The starting design is a 66-residue helical minibinder set against anthranilate synthase beta subunit 2, a chloroplast protein of vascular plants. Every structure and outcome here is computed, with effects on binding predicted from modelled interfaces rather than measured.

Target sequence: MATAARLLPKIQSPASPAVAEARRRRPSSLRLGVTSGPARTLKQKLVAKSAVSVVEGENAFDGVKQDTRPIIVIDNYDSFTYNLCQYMGEVGANFEVYRNDDITVEEIKKISPRGILISPGPGTPQDSGISLQTVQDLGPSTPLFGVCMGLQCIGEAFGGKVVRSPYGVVHGKGSLVHYEEKLDGTLFSGLPNPFQAGRYHSLVIEKDSFPHDALEITAWTDDGLIMAARHRKYKHIQGVQFHPESIITTEGRLMVKNFIKIIEGYEALNCLP

Starting binder: MLSKEEILEKVEQLAYTTPEEFIEKVFEVYDLVDNSPEFTEEEKEETQDRLIKLEVEVHKRHYGKN

The two are predicted to dock like this:
């Protein structure tokens, strides 16, 4: 059975303890990946420490630690969220993870995150808990990166339709993705063009309903599927249909690093300390 | 070859899989639905929508509990 070859790293990722929850004092969280733990372990957040966070902790001015604000990861019940968090940890980002039905948009707003990452997940944007609402309500004022279903939430938030792909279901296939080199400040800065990307999806943003007045296409396949878009006005809202965190995607870590640069650019333009 | 009823039973059996098993098996089920002469186009769409909903249920059960 091929299932063993696809055994996903779950929340209990025993194979990656350094990424997992090696920290900390979470009581029984660690019984090692086997826990179904007591109910108390379910309320904990995934927290990754970074060198940047350590520095931020030392430079608090006037009681407000702007550099310590997290990136909020909305987990749409998907195993790829773990890998995205690993990439964020590798670049030193401070982040907190919440399932799409364990936090409200108002609670995220109170956290005042530096950025928001919306994970892949099953279903349509209507099945995404708070993910679609988060794009609608917080995207205009917060850097936001949507992955797979997260891009589809961006599409629908601004008037597009999400439909079954005309080319069928794609699971674990590489595709060459071309991106628009003339646009500055995208997730694709410094990448080869085209590049190889891993795709795992059955739904796409419909080409005929793509909301060109609000969004612009930033990447595509040779057969014309939309693979990335960003908002024309709120250029800090960007997303990709493919999976940067897949081992098939050769430049996924650079894309995550580029999201951090988008956050930093937004802060430089909108910083009012 | 499979009747509509047999195909719909395979659809509902996917509810009891893991997320990885679901993905591996769902391709065959989509093909069975798409190629069956016993499904109208409306029934194909409804069944495909059911498969999308089942995937959500399978993921929430698997990653939400343990």
């Amino acid at each position: 059975m091929a299932t063993a070859a696809r055994l996903l790293p779950k929340i209990q990722s025993p194979a990656s303890p350094a990424v997992a929850e090696a920290r900390r004092r979470r009581p029984s969280s660690l019984r090692l990946g086997v826990t179904s733990g007591p109910a108390r372990t379910l309320k904990q957040k995934l927290v990754a420490k970074s060198a940047v966070s350590v520095v931020e902790g030392e430079n608090a001015f006037d009681g407000v630690k702007q550099d310590t604000r997290p990136i909020i990861v909305i987990d749409n019940y998907d195993s790829f969220t773990y890998n995205l968090c690993q990439y964020m940890g590798e670049v030193g980002a401070n982040f907190e993870v919440y399932r799409n039905d364990d936090i409200t948009v108002e609670e995220i707003k109170k956290i005042s995150p530096r950025g928001i990452l919306i994970s892949p997940g099953p279903g349509t944007p209507q099945d995404s808990g708070i993910s679609l609402q988060t794009v609608q309500d917080l995207g205009p004022s917060t850097p936001l990166f949507g992955v797979c279903m997260g891009l589809q939430c961006i599409g629908e938030a601004f008037g597009g339709k999400v439909v079954r792909s005309p080319y069928g279901v794609v699971h674990g296939k590489g595709s060459l993705v071309h991106y628009e080199e003339k646009l500055d400040g995208t997730l694709f800065s410094g990448l080869p063009n085209p590049f190889q990307a891993g795709r795992y999806h059955s739904l796409v943003i419909e080409k005929d309903s793509f909301p060109h007045d609000a969004l612009e296409i930033t990447a595509w396949t040779d057969d014309g599927l939309i693979m990335a878009a960003r908002h024309r006005k709120y250029k800090h809202i960007q997303g990709v249909q493919f999976h940067p965190e897949s081992i098939i995607t050769t430049e996924g870590r650079l894309m995550v690093k580029n999201f951090i640069k988008i956050i930093e650019g937004y802060e430089a333009l909108n910083c009012l300390p | 070859m499979l009747s509509k009823e047999e195909i719909l039973e395979k659809v509902e059996q996917l509810a009891y899989t893991t997320p990885e098993e679901f993905i591996e098996k769902v391709f065959e089920v989509y093909d069975l639905v798409d190629n069956s002469p016993e499904f109208t186009e409306e029934e194909k769409e409804e069944t495909q929508d059911r498969l999308i909903k089942l995937e959500v249920e399978v993921h929430k059960r698997h990653y939400g509990k343990n």

The binder uses its second and third helices. On the second, Ile23 and Phe27 lie against the target's His171, Phe27 and Tyr30 meet its Val169, and Tyr30 also reaches its Arg164. On the third, Gln48 hydrogen-bonds to Arg164, while Ile52, Glu55 and Val56 cover a target loop carrying Pro122, Gly123 and Asp127. Further along, the binder's His59, Lys60 and Tyr63 gather around the target's Tyr77. Each trial makes swaps in the template, meaning the best design so far.

The first trial is Phe27Met/Lys60Ile, and predicted affinity decreases. Phe27 has its ring against the target's Val169 and His171, and Lys60 rests on its Tyr77, but the variant cannot be placed reliably. Either losing the flat ring or shortening the lysine could be responsible. The starting design remains the template.

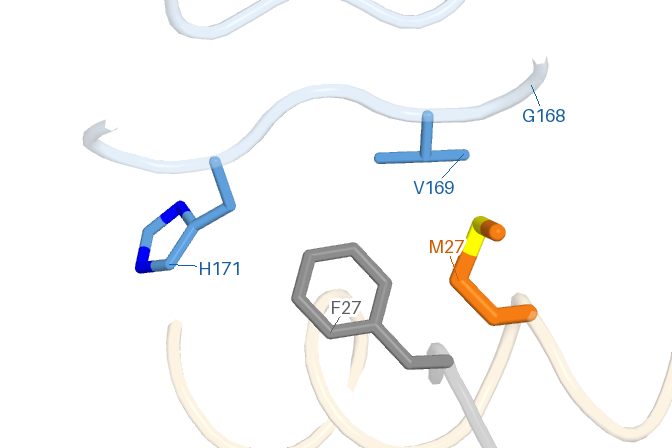
Phe27Met beside the target's Gly168, Val169 and His171, with the old side chain gray, the new one orange and target residues blue. Each close-up shows one of several predicted models, with close polar atoms joined by dashes; some don't hold up in repeat predictions, and the text doesn't count them.

With Glu21Lys/Lys25Tyr, the modelled interaction is essentially unchanged. Neither of these second-helix positions holds a lasting contact with the target before or after, which may explain why even a charge reversal is tolerated. The pose moves somewhat, and the swaps are not kept.

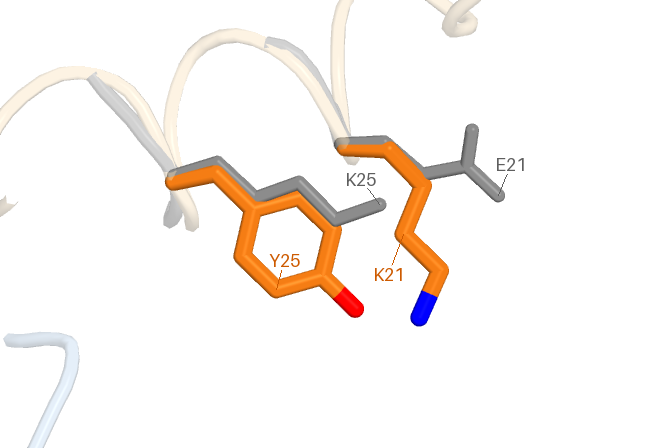
Glu21Lys and Lys25Tyr, with the old binder laid onto the new pose and no target residue near enough to draw.

Glu55Arg/Lys60Arg makes the modelled interaction much weaker. In the template, Glu55 leans on the target's Pro122 and Lys60 on its Tyr77; with two arginines, no dependable pose emerges. One swap reverses a charge and both add bulk, which these loops may not accommodate. The pair is dropped.

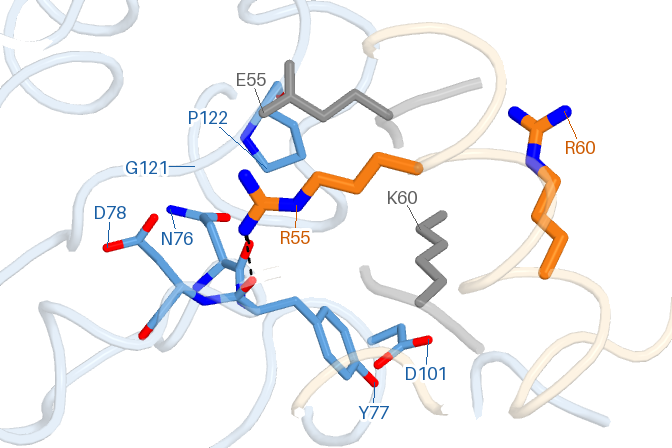
Glu55Arg and Lys60Arg near the target's Tyr77, Asp78, Asp101 and Pro122.

Next comes Tyr16Leu/Arg61Gln, for which predicted affinity increases. Neither position, on the first and third helices respectively, steadily touches the target in either design. The pose adjusts, however: the binder's Glu41 gains a salt bridge to the target's Arg164, while Ile23 leaves His171. The benefit therefore seems indirect and cannot be assigned to either swap. Both enter the template.

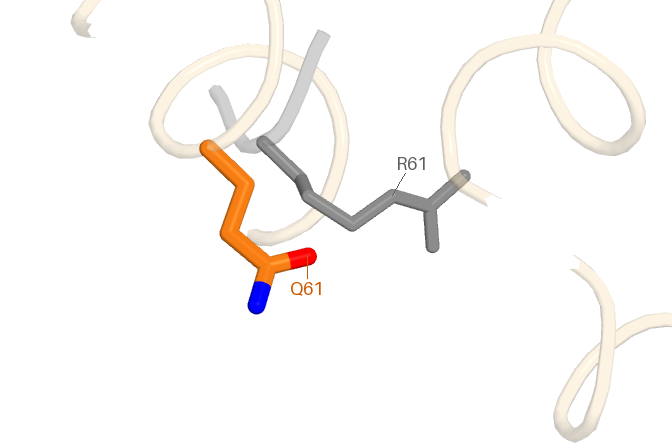
Arg61Gln, with no target residue close enough to be drawn.

Predicted affinity falls steeply with Glu28Thr/Tyr30Val. Glu28 has no regular partner on the target, whereas Tyr30 lies against Val169, and the variant's placement is uncertain. Threonine and valine both branch at the beta carbon and form helices relatively poorly, so together they may unsettle the second helix. Neither is retained.

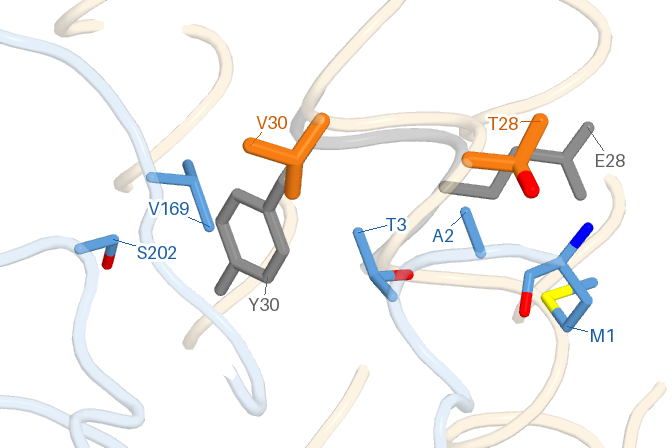
Glu28Thr and Tyr30Val laid onto the earlier pose, with the target's Met1, Ala2, Thr3, Val169 and Ser202.

In the Glu28Gln/Lys60Tyr trial, the modelled interaction gets far weaker and the binder finds no trustworthy pose. Glutamine is a mild change at a position without steady target contact, while tyrosine puts a rigid ring where a flexible, charged lysine meets the target's Tyr77. Position 60 is the likelier cause, though the pair cannot prove it. The template stands.

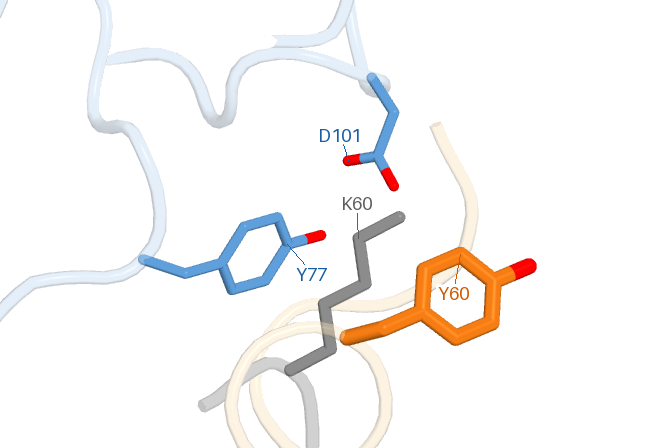
Lys60Tyr laid onto the earlier pose, beside the target's Tyr77 and Asp101.

Glu41Arg/Gln48Asp lowers predicted affinity. Asp48 forms a salt bridge to the target's Arg164 in place of the glutamine's hydrogen bond, but Arg41 gives up the bridge that Glu41 made and brings a like charge. As the binder shifts, Ile23, Tyr30 and Ile52 pick up contacts with His171, Arg164 and Thr124, respectively, while Ile52 loses Leu203 and His59 loses its hydrogen bond to the Tyr77 backbone. The relocated bridge apparently does not cover these losses, and the swaps are discarded.

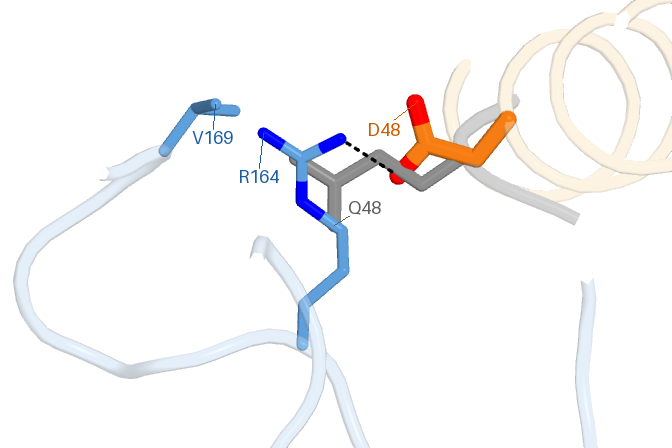
Gln48Asp with the target's Arg164 and Val169.

For Glu41Asp/Lys60Leu, the modelled interaction is much weaker. Aspartate keeps the charge that pairs with the target's Arg164 but has less reach, and leucine removes the long, charged side chain beside its Tyr77. With no reliable pose, it is unclear which contact suffers, and the template is left alone.

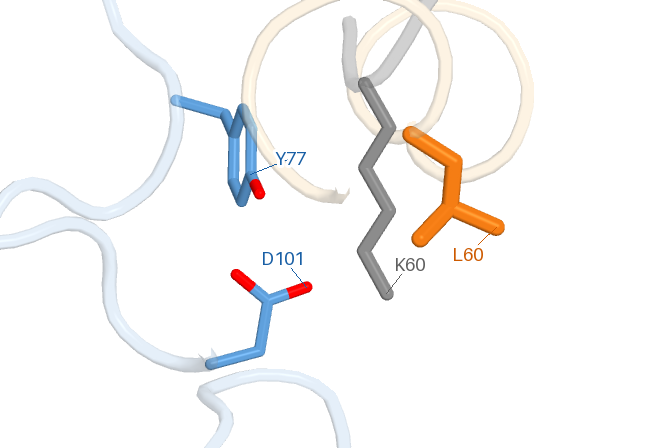
Lys60Leu laid onto the earlier pose, next to the target's Tyr77 and Asp101.

The single swap Gln48His makes the modelled interaction stronger. Histidine stays against the target's Arg164, although the glutamine's hydrogen bond to it is gone. The pose shifts, and the binder's Glu45 gains a salt bridge to that arginine. A plausible reading is that the flat imidazole suits the flat guanidinium group while leaving it free to pair with nearby acids. His48 joins the template.

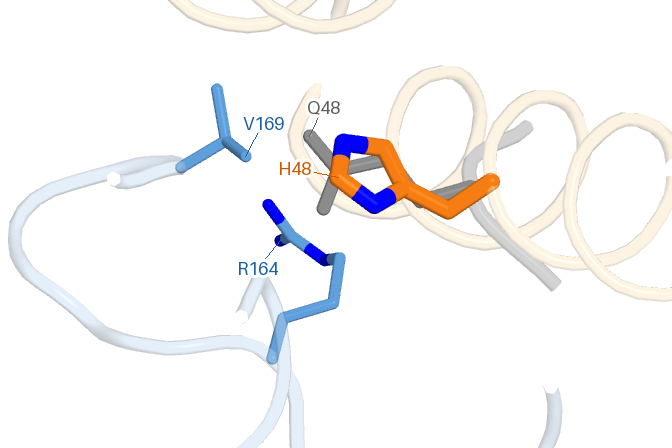
Gln48His beside the target's Arg164 and Val169.

Phe27Pro/His59Phe brings a large decrease in predicted affinity. Pro27 only grazes the target's His171 and no longer meets Val169, and proline tends to disrupt a helix. Phe59 still touches Pro122 but lacks the ring nitrogen needed to hydrogen-bond to the Tyr77 backbone. In the shifted pose, Ile23 returns to His171 and the Glu41 bridge to Arg164 breaks. Both swaps could contribute, and neither is carried forward.

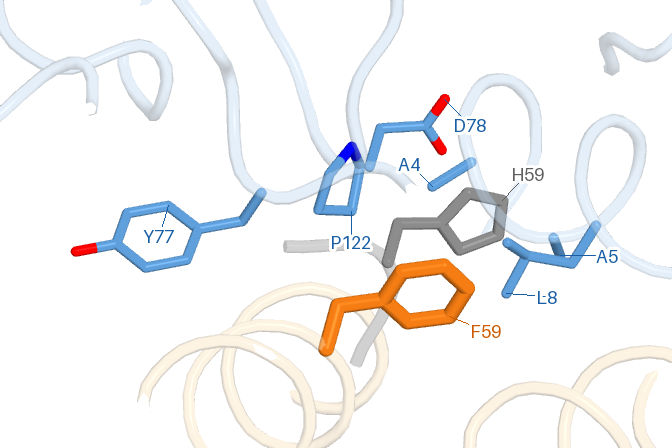
His59Phe, with the old binder laid onto the new pose, among target residues including Tyr77, Asp78 and Pro122.

With Tyr30Ile/Arg50Tyr, predicted affinity increases. Ile30 makes only light contact with the target's Val169, less than the tyrosine did, and Tyr50 brushes Pro9 where the arginine had no steady partner. These small contacts hardly explain the gain, but the binder adopts a different pose, in which Phe27 reaches Tyr200 and His201 as well as Val169 and His171. Since isoleucine is also beta-branched, branching at position 30 cannot by itself explain the earlier valine result. Both swaps go into the template.

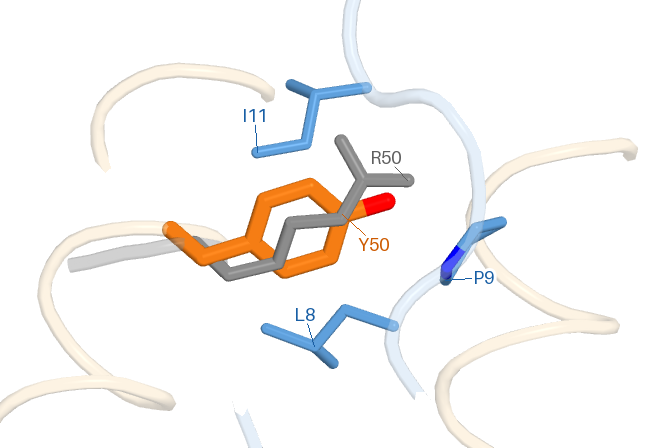
Arg50Tyr, with the old binder laid onto the new pose, near the target's Leu8, Pro9 and Ile11.

The modelled interaction gets much weaker with Phe27Ile/Glu57Ser. Of the phenylalanine's partners, Ile27 keeps only Val169. Ser57 hydrogen-bonds to the backbone of the target's Gln12, where Glu57 only skimmed Val19. The binder shifts, gaining contacts with His171 through Ile23 and with Thr3 through Glu43 and Glu46. However, Asp34 and Glu41 lose their salt bridges to Arg164, and His48 loses a hydrogen bond to Ser202. The new contacts seem poor compensation, and the template is unchanged.

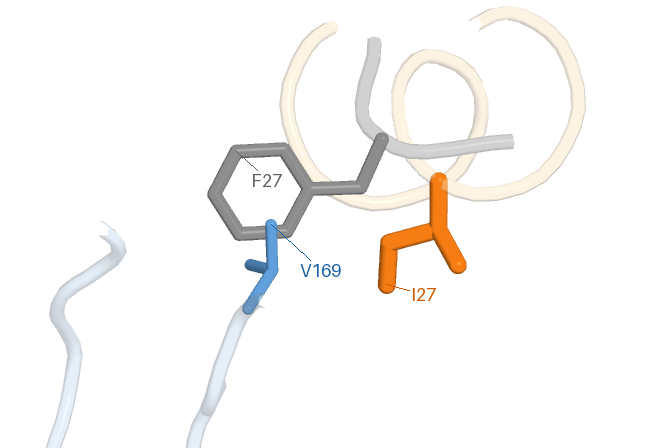
Phe27Ile beside the target's Val169, with the old binder laid onto the new pose.

Tyr50Lys/Gln61Arg sharply decreases predicted affinity. Tyr50's light touch on the target's Pro9 disappears, as does the contact Gln61 now makes with Val19, and the binder sits differently. Both swaps put a positive charge near nonpolar residues, which may be unfavorable, though such modest contacts do not fully account for the size of the drop. The pair is set aside.

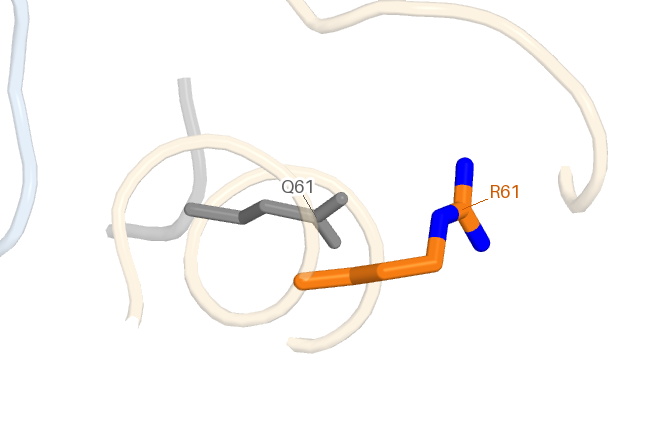
Gln61Arg, with the old binder laid onto the new pose and no target residue within drawing range.

Lys60Leu on its own leaves the modelled interaction far weaker. Lys60 lies along the target's Tyr77, but Leu60 ends up against His171 in a different pose. Here the loss belongs to one swap, which supports the suspicion raised by the earlier pairs. Lysine's slender chain and terminal amine seem to suit this spot, and since arginine also fared badly, albeit in a pair, charge alone may not suffice. Lys60 stays.

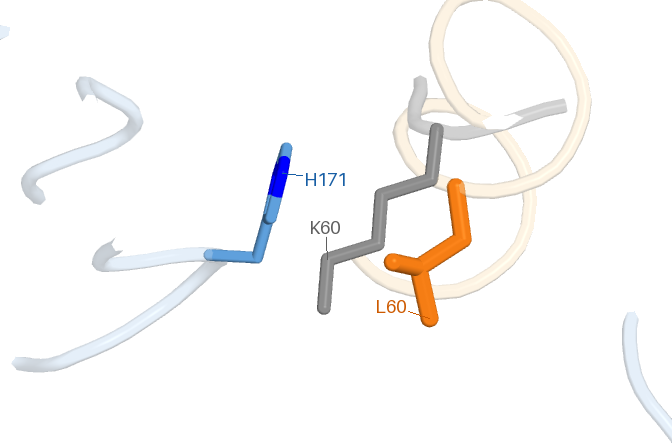
Lys60Leu with the target's His171, the old binder laid onto the new pose.

Under Phe27Trp/Glu55Phe, predicted affinity decreases greatly. Trp27 keeps the target's Val169 and His171 and adds a hydrogen bond to the latter, but loses Tyr200 and His201 as the pose shifts. Phe55 touches Pro122, as the glutamate did. The larger indole may fit less well, or removing the acid at position 55 may be costly. Neither swap is adopted.

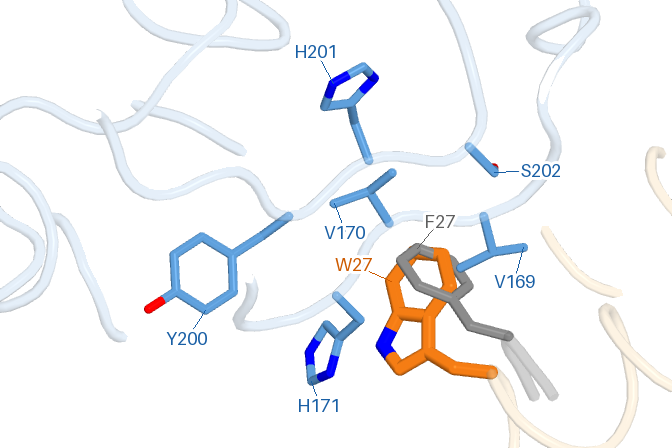
Phe27Trp among the target's Val169, Val170, His171, Tyr200, His201 and Ser202.

Phe27Glu/Gln61Lys gives a weaker modelled interaction. Like tryptophan, Glu27 contacts the target's Val169 and hydrogen-bonds to His171 while missing Tyr200 and His201. Lys61 meets Ala22 instead of Val19 in the shifted pose. A hydrogen bond at position 27 appears not to replace the phenyl ring's broader contact, although the lysine may share the blame. The template is retained.

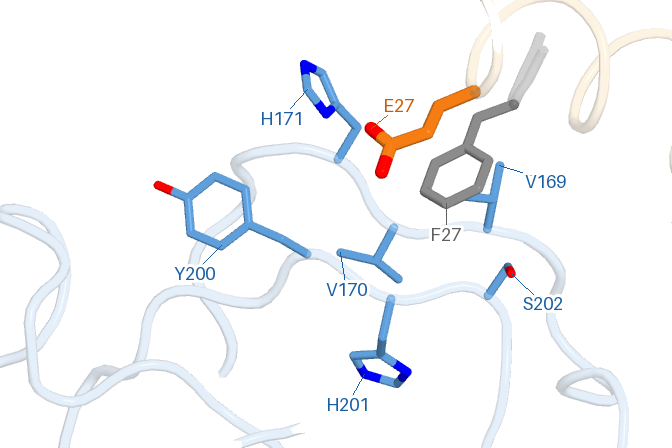
Phe27Glu with the target's Val169, Val170, His171, Tyr200, His201 and Ser202.

The best design overall carries Tyr16Leu/Tyr30Ile/Gln48His/Arg50Tyr/Arg61Gln. Its predicted affinity is far higher than that of the starting design, and its interface is modelled with confidence.

Final binder: MLSKEEILEKVEQLALTTPEEFIEKVFEVIDLVDNSPEFTEEEKEETHDYLIKLEVEVHKQHYGKN

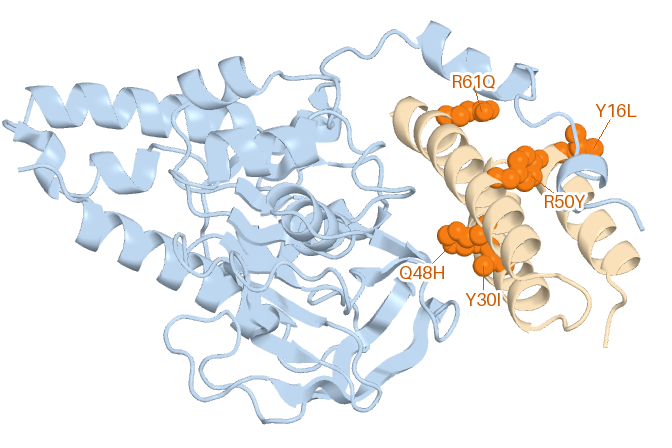
The whole final complex, with the target pale blue, the binder pale orange and the side chains that differ from the start as orange spheres.

For this target, the predictions favor a phenylalanine at binder position 27, spanning the target's Val169, His171, Tyr200 and His201. Every replacement lowered predicted affinity, though always alongside another swap. Around the target's Arg164 they favor acidic partners, namely Asp34, Glu41 and Glu45, together with a histidine at position 48 that lies against the arginine and hydrogen-bonds to Ser202.

Along the third helix, the favored design keeps nonpolar Ile52 and Val56, with Glu55, over the target's Pro122 loop, and Lys53 pairs with its Asp127. At the target's Tyr77, the predictions favor Lys60, flanked by His59 bonding to the backbone and the aromatic Tyr63. They also lean toward uncharged residues at positions 50 and 61, near the target's Pro9 and Val19.

The changes to avoid, on this computed evidence, are replacing Lys60, trading the Phe27 ring for a smaller or larger group, putting bulky side chains at position 55, and disturbing the acids around Arg164. An added hydrogen bond or salt bridge is no guarantee of higher predicted affinity, so each swap is best judged by what happens across the whole interface.